# A minibinder interface on disease resistance protein RPM1

The target is disease resistance protein RPM1 from lamiids, and its sequence here may cover only one domain. The site consists of short strands, their surrounding loops and a tryptophan from a helix. Every complex described is a model, and every binding outcome is computed from such models rather than measured.

Target sequence: MIQLRHFKTNASATLSKIAKISKGGEQIQTLGTISPESCREDVFSKARNLKKLGVRGKLAWLLENKKGSFDSLGKLGNLEKLKLINDIILCSGAERQLRGLPPAYKFPIKLRSLTLCDTSLDWEHMSVLASLDKLEVLKLKDKAFWGETWEATDGGFRHLEVLHIGRTNLKFTYNPPKNPAT

Starting minibinder: MARKIVINPPPSAKGSPPKRVIYEFDPSDTLRLSRNENGDLVITITGPDGRTLILTFLQDGRLRVRDTDDPNKPVFDPLWVESIEIVFKKDR

Modelled complex:
């Protein structure tokens, strides 16, 4: 029997963790590295004071409202920091490139910091992020964006203080995305 | 729009914090992000006089810096980089 070495939090496990923390009258503020399938209304309704959220998995399931609900994530009125990690090991080739981002109005209203990792978004989708009026920090890791060119223009990123470009610290392992010249 | 670029080297194993490299820009400079044919991230800063600084985030983890005076010759030897921060000044 093959034993899974990847640990993913499904919705039931996430709900159990939230319920245990909430029994003492405490409210969870940080929920790290949950799956797209765990991004549901019944999960987030029990974590209304969440300030920090990480999601790792097939982000198309979240961003396209397939097996997760970005709409439910966007209702988190206290969320200040969001990390979206596209797990390219779980994705087939075409799934590694995301088709786009939800419209800006669907993002959490207090969002100040966004991290995108391996999302392989076309640069044209930077315009959605530029419309996030409260965004102060944008972190682009590994192959967060792909394509020909993006040029910063006046009127966007009105409150952005820092654009951070980096790599994960684990090790330099790289599966190149499709060649942009083709 | 961009005010400065801070280049953060990886942590030093030998004690002292590694030195950051800082490039400061005029708010009227333009910022462009692109990918070259190797898939490297390219950051291009262009001043109103046409002077251009080109930063290439190489696949092996090094950063190459070039100037328009000689775009084929690095400003200095490529250096290891952990991250790059582009710092903006807020508009009124």

The binder has 92 residues, so any higher residue number belongs to the target. Initially, binder strand 3 pairs its backbone with target W150 and A152, while strand 8 and the following loop pair with I165, L163 and E161. Each design is made from, and compared with, the parent sequence, meaning the best one so far.

## The binder's strands

There is reason to expect that E85M makes binding weaker. On strand 8, glutamate lies against target V162, whereas methionine also reaches H164. The pose shifts, and binder S83 gains a hydrogen bond to H164. These added contacts do not explain the loss, and E85 stays.

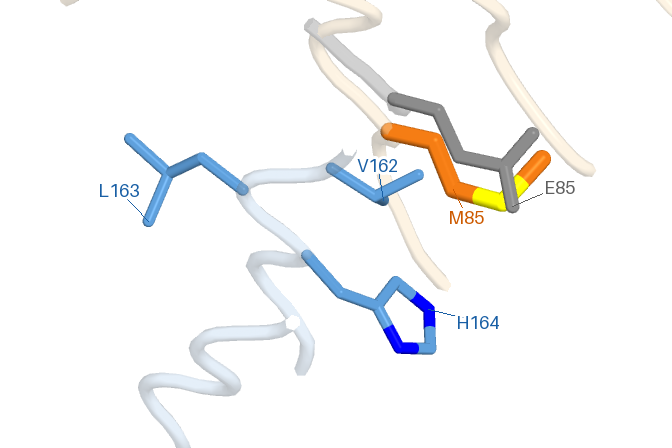
E85M near target V162, L163 and H164, with the old side chain gray, the new one orange and target residues blue. In every panel, a dashed line is a polar contact in that particular model; the discussion ignores those that don't recur across predictions.

For R32Q with L58Y, predicted binding is essentially unaffected. On strand 3, glutamine keeps arginine's contact with target T149 and adds E151. On strand 5, tyrosine only grazes R167, to which the leucine backbone forms a hydrogen bond. Gain and loss may offset each other, and neither substitution is kept.

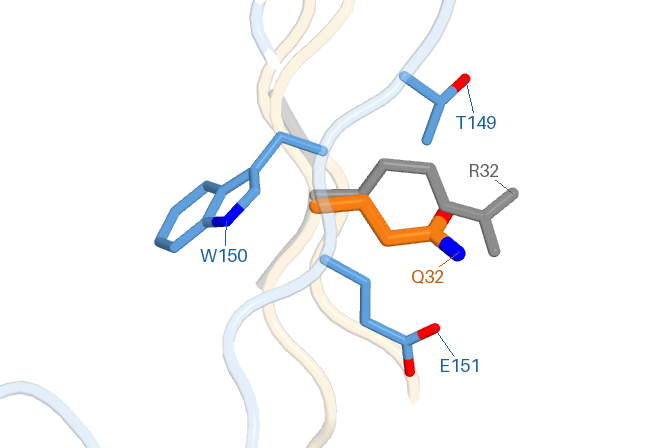
R32Q beside target T149, W150 and E151.

Judged against the parent sequence, the P78L design's modelled hold on the target is far firmer. Neither residue at this strand 7 position contacts the target steadily, but binder V81 gains a backbone hydrogen bond to R167. Proline restricts backbone geometry, so replacing it may let the following loop settle against the target. This design becomes the parent sequence.

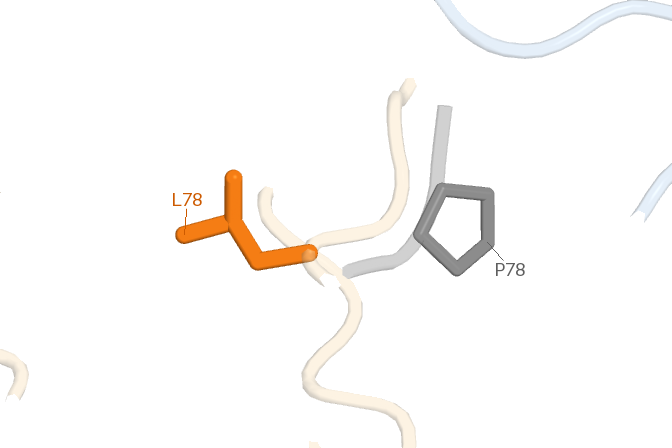
P78L, with the old binder laid onto the new pose and no target residue close enough to draw.

## Strand 8 and its flanking loops

With V81W and E82Q in place, the binder is predicted to fall far short of the parent sequence. Both positions retain their backbone bonds to target R167, and tryptophan also leans on it. Binder I84 gains contact with I165, but L33 and I43 lose theirs, and L41 leaves W123. Disturbed hydrophobic packing may be the cost, and the pair is dropped.

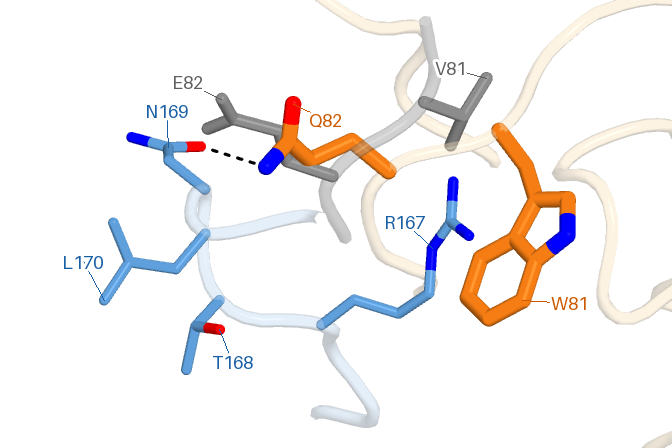
V81W and E82Q near target R167, T168, N169 and L170.

The binder carrying K90E underperforms the parent sequence in predicted binding. Lysine, in the loop after strand 8, forms a salt bridge with target E161. Glutamate finds no steady partner, and the V81 bond to R167 also disappears. Repulsion from E161 is a plausible cause, and K90 stays.

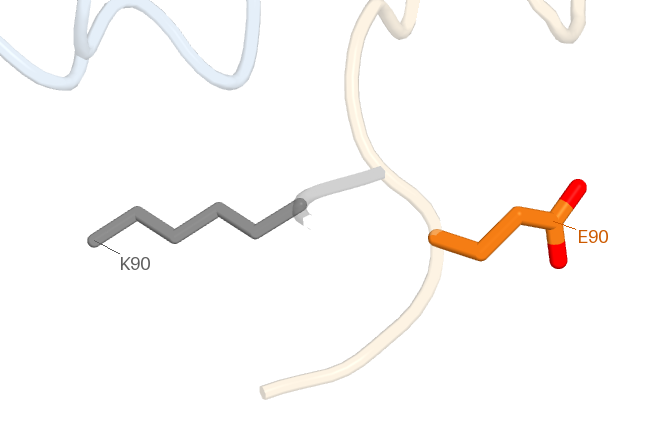
K90E, with the old binder laid onto the new pose and no target residue within drawing range.

Introducing D77A, L79F, E82V and F88A sharply lowers predicted affinity. In the parent sequence, D77 has no steady contact, L79 rests on target Y174 and P177, E82 pairs with the R167 backbone, and F88 covers L160 and E161 while pairing with the latter's backbone. The design has no reliable pose, so the loss cannot be traced to one substitution, and all are discarded.

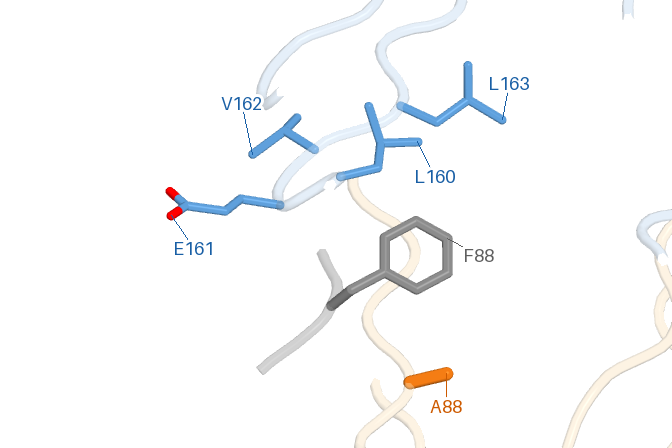
F88A near target L160, E161, V162 and L163, with the variant laid onto the earlier design's pose.

## Side chains on and near the pairing strands

S34K can be expected to make binding neither stronger nor weaker. Serine and lysine both lie against target T149 from strand 3, and the added length and charge find no new partner. The parent sequence stands.

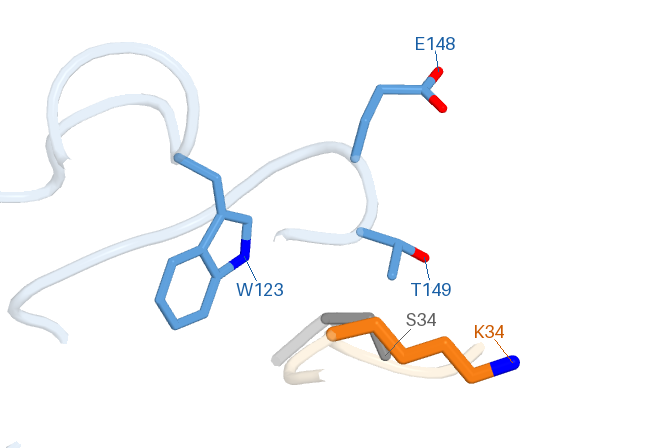
S34K near target W123, E148 and T149.

In the case of R32E, predicted binding suffers badly. Arginine in the current parent sequence touches target T149 and E151, whereas glutamate keeps only T149. A new hydrogen bond from binder E85 to H164 does not compensate. Since neutral glutamine is tolerated here alongside L58Y, repulsion from E151 seems likelier than a strict need for arginine. R32 stays.

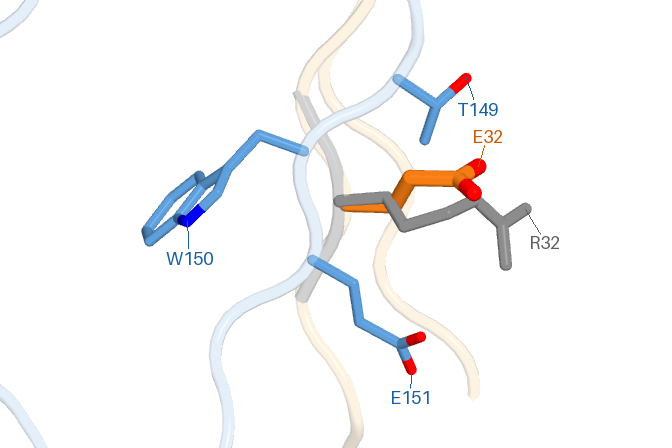
R32E beside target T149, W150 and E151.

Compared with the parent sequence, the S83L design's computed hold is much looser. Serine on strand 8 sits against target H164, while the leucine design cannot be placed with confidence. The larger side chain may crowd the paired strands, and it is not kept.

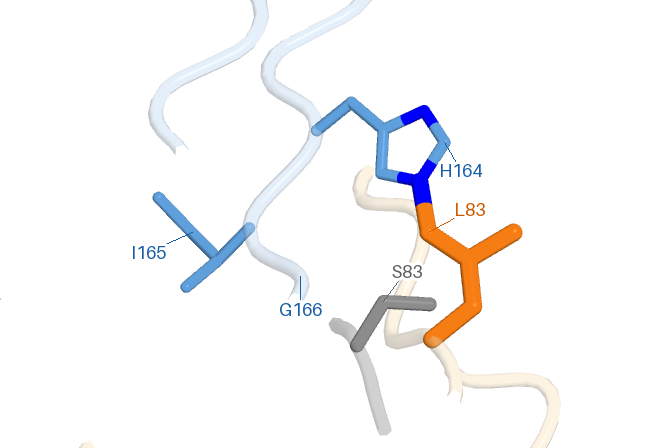
S83L near target H164, I165 and G166.

With W80S in place, the modelled binder underperforms the parent sequence. Tryptophan, in the loop before strand 8, rests on target Y174. Serine makes no lasting contact, and V81 loses its bond to R167. The large ring probably helps seat this loop in the parent sequence, which keeps W80.

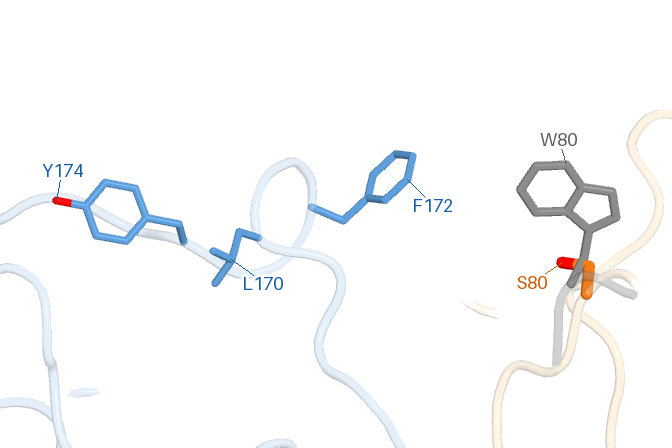
W80S near target L170, F172 and Y174.

Introducing E82I and I86L greatly lowers expected affinity. In the parent sequence, these strand 8 residues pair with the backbones of target R167 and L163 respectively, and I86 also nestles against L163. No dependable pose emerges to show which substitution matters, and both are dropped.

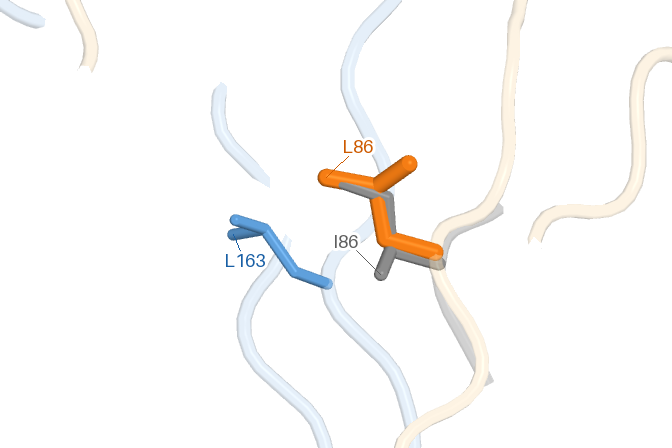
I86L beside target L163.

## Strand 5 and the wider interface

There is reason to expect that F57E, F76D, L79D and E85D together leave binding about the same. On strand 5, F57 lies against target I165 and R167, whereas glutamate leaves I165, forms a salt bridge with R167 and hydrogen-bonds to T168 and N169. D85 keeps V162 and turns its H164 contact into a hydrogen bond. Against this, D79 gives up Y174 and P177, and binder L58 and E82 lose their backbone bonds to R167. Position 76 has no steady contact either way. The polar gains may merely balance the losses, and nothing carries forward.

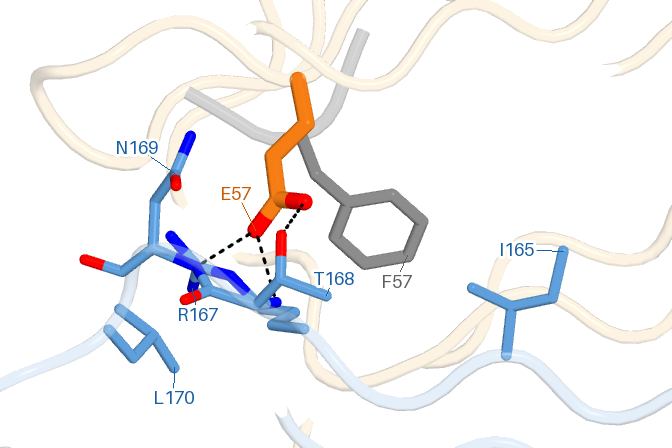
F57E among target I165, R167, T168, N169 and L170.

As for T30V, R35T, F57L and I86V, computed binding is largely unaffected. V30 and V86 preserve the contacts with target E151 and L163 respectively. T35 trades arginine's bond to the F145 backbone for hydrogen bonds to W123 and G147 and contact with W146. L57 leaves I165 and only brushes R167. Elsewhere, binder E85 bonds to H164, but L33 loses I165 and V81 its R167 bond. These exchanges apparently even out, and the parent sequence stands.

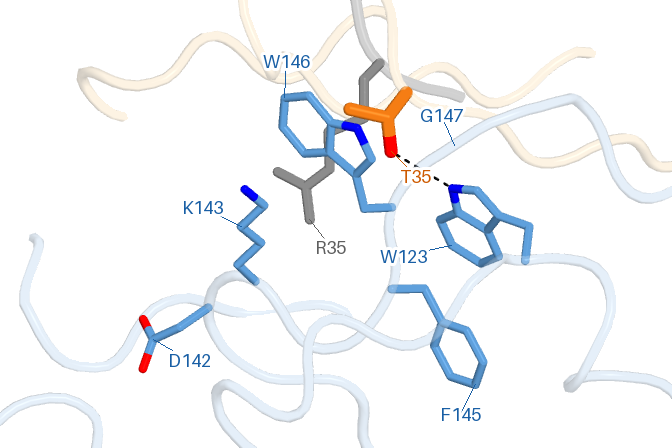
R35T near target W123, D142, F145, W146 and G147.

Judged against the parent sequence, the design with E85D and K90R has a firmer predicted hold. The shorter aspartate stays against target V162 and hydrogen-bonds to H164, which glutamate simply touches. Arginine loses lysine's salt bridge with E161 and has no steady contact. The H164 bond may help, but neither substitution is tested alone. Both enter the parent sequence.

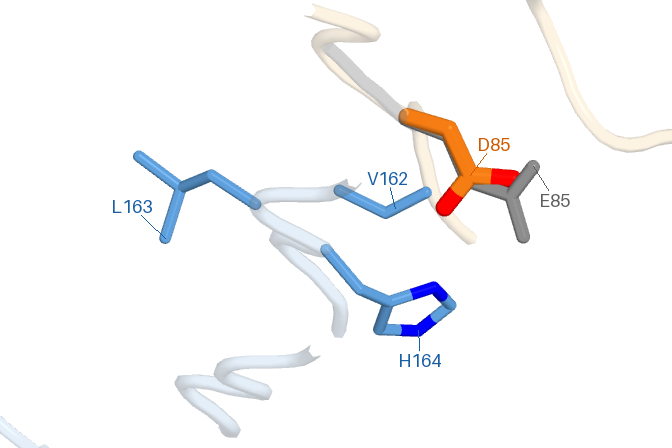
E85D beside target V162, L163 and H164.

With S34R, F57L, L58Y and W80S in place, the binder is predicted to roughly match the parent sequence. R34 keeps target T149, but L57 leaves R167 and scarcely meets I165, Y58 loses the backbone bond to R167, and S80 gives up tryptophan's current contacts with P176 and P177. Binder L33 also loses I165, and V81 and E82 their R167 bonds. The contacts do not explain this tolerance, particularly as W80S alone fares worse. None is kept.

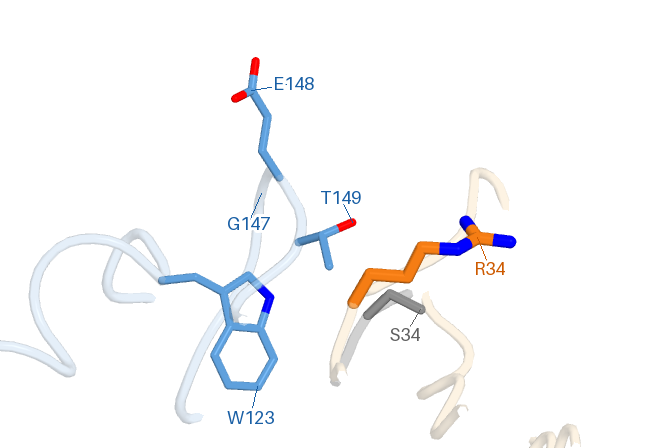
S34R near target W123, G147, E148 and T149.

The binder carrying S34K, now alongside D85 and R90, about matches the parent sequence in modelled binding. Lysine again just preserves serine's contact with target T149, and the parent sequence is unchanged.

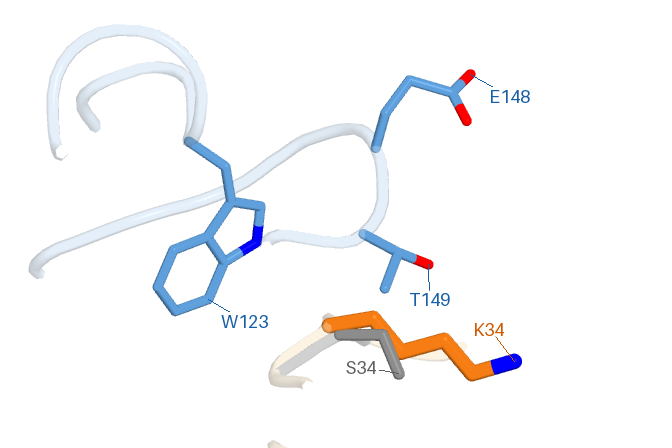
S34K beside target W123, E148 and T149.

Introducing R3N, A13Y, S34K and Q59D raises predicted affinity. Position 3, on strand 1, has no steady contact before or after, and K34 keeps target T149. In the loops, Y13 adds a faint touch on F172, while D59 grazes only L170, where glutamine also grazes R167. Binder F88 gains contact with L163. S34K alone is neutral, so the benefit probably involves the other substitutions, though these small contact changes do not identify which. All four are kept.

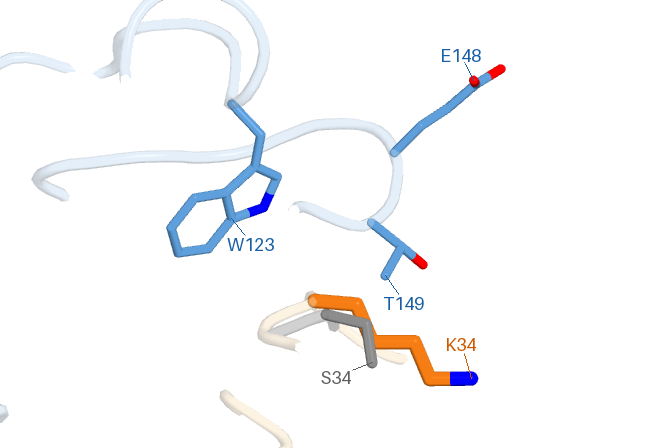
S34K with target W123, E148 and T149.

## The whole interface

The best design carries R3N, A13Y, S34K, Q59D, P78L, E85D and K90R. It is predicted to bind far better than the starting design, and its interface is modelled with confidence.

Final sequence: MANKIVINPPPSYKGSPPKRVIYEFDPSDTLRLKRNENGDLVITITGPDGRTLILTFLDDGRLRVRDTDDPNKPVFDLLWVESIDIVFKRDR

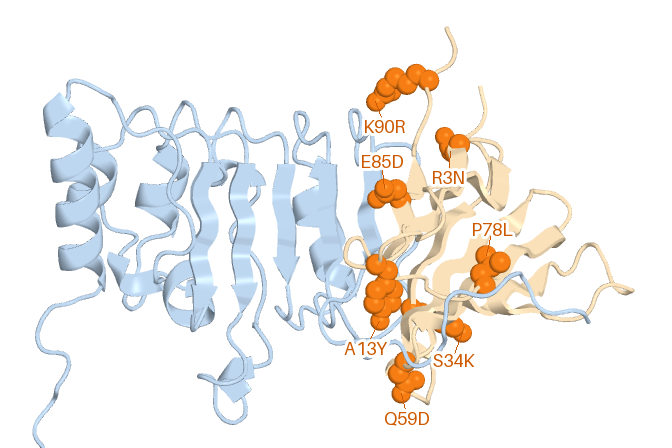
The final complex, with the target pale blue, the binder pale orange and side chains that differ from the start as orange spheres.

The predictions favor a binder that pairs backbones along two stretches: L31 and L33 with target A152 and W150, and E82, I84, I86 and F88 with R167, I165, L163 and E161. Hydrophobic side chains support this pairing, with L33, L41, I43 and F57 covering the patch around W123 and I165, and F88 covering L160 and L163. Leucine is favored over proline at 78, ahead of a loop whose L79 and W80 meet the target around Y174.

At the polar positions, the favored design has a small serine at 83, an aspartate at 85 bonded to H164, and arginines at 32 and 90. In its model, R32 forms a salt bridge with E151, and R90 reaches H159 and the R158 backbone. Position 34 accepts serine or a basic residue. The predictions argue against glutamate at 32 or 90, near the target's own glutamates, and against leucine at 83, methionine at 85, serine alone at 80, and the tested combinations that replace E82.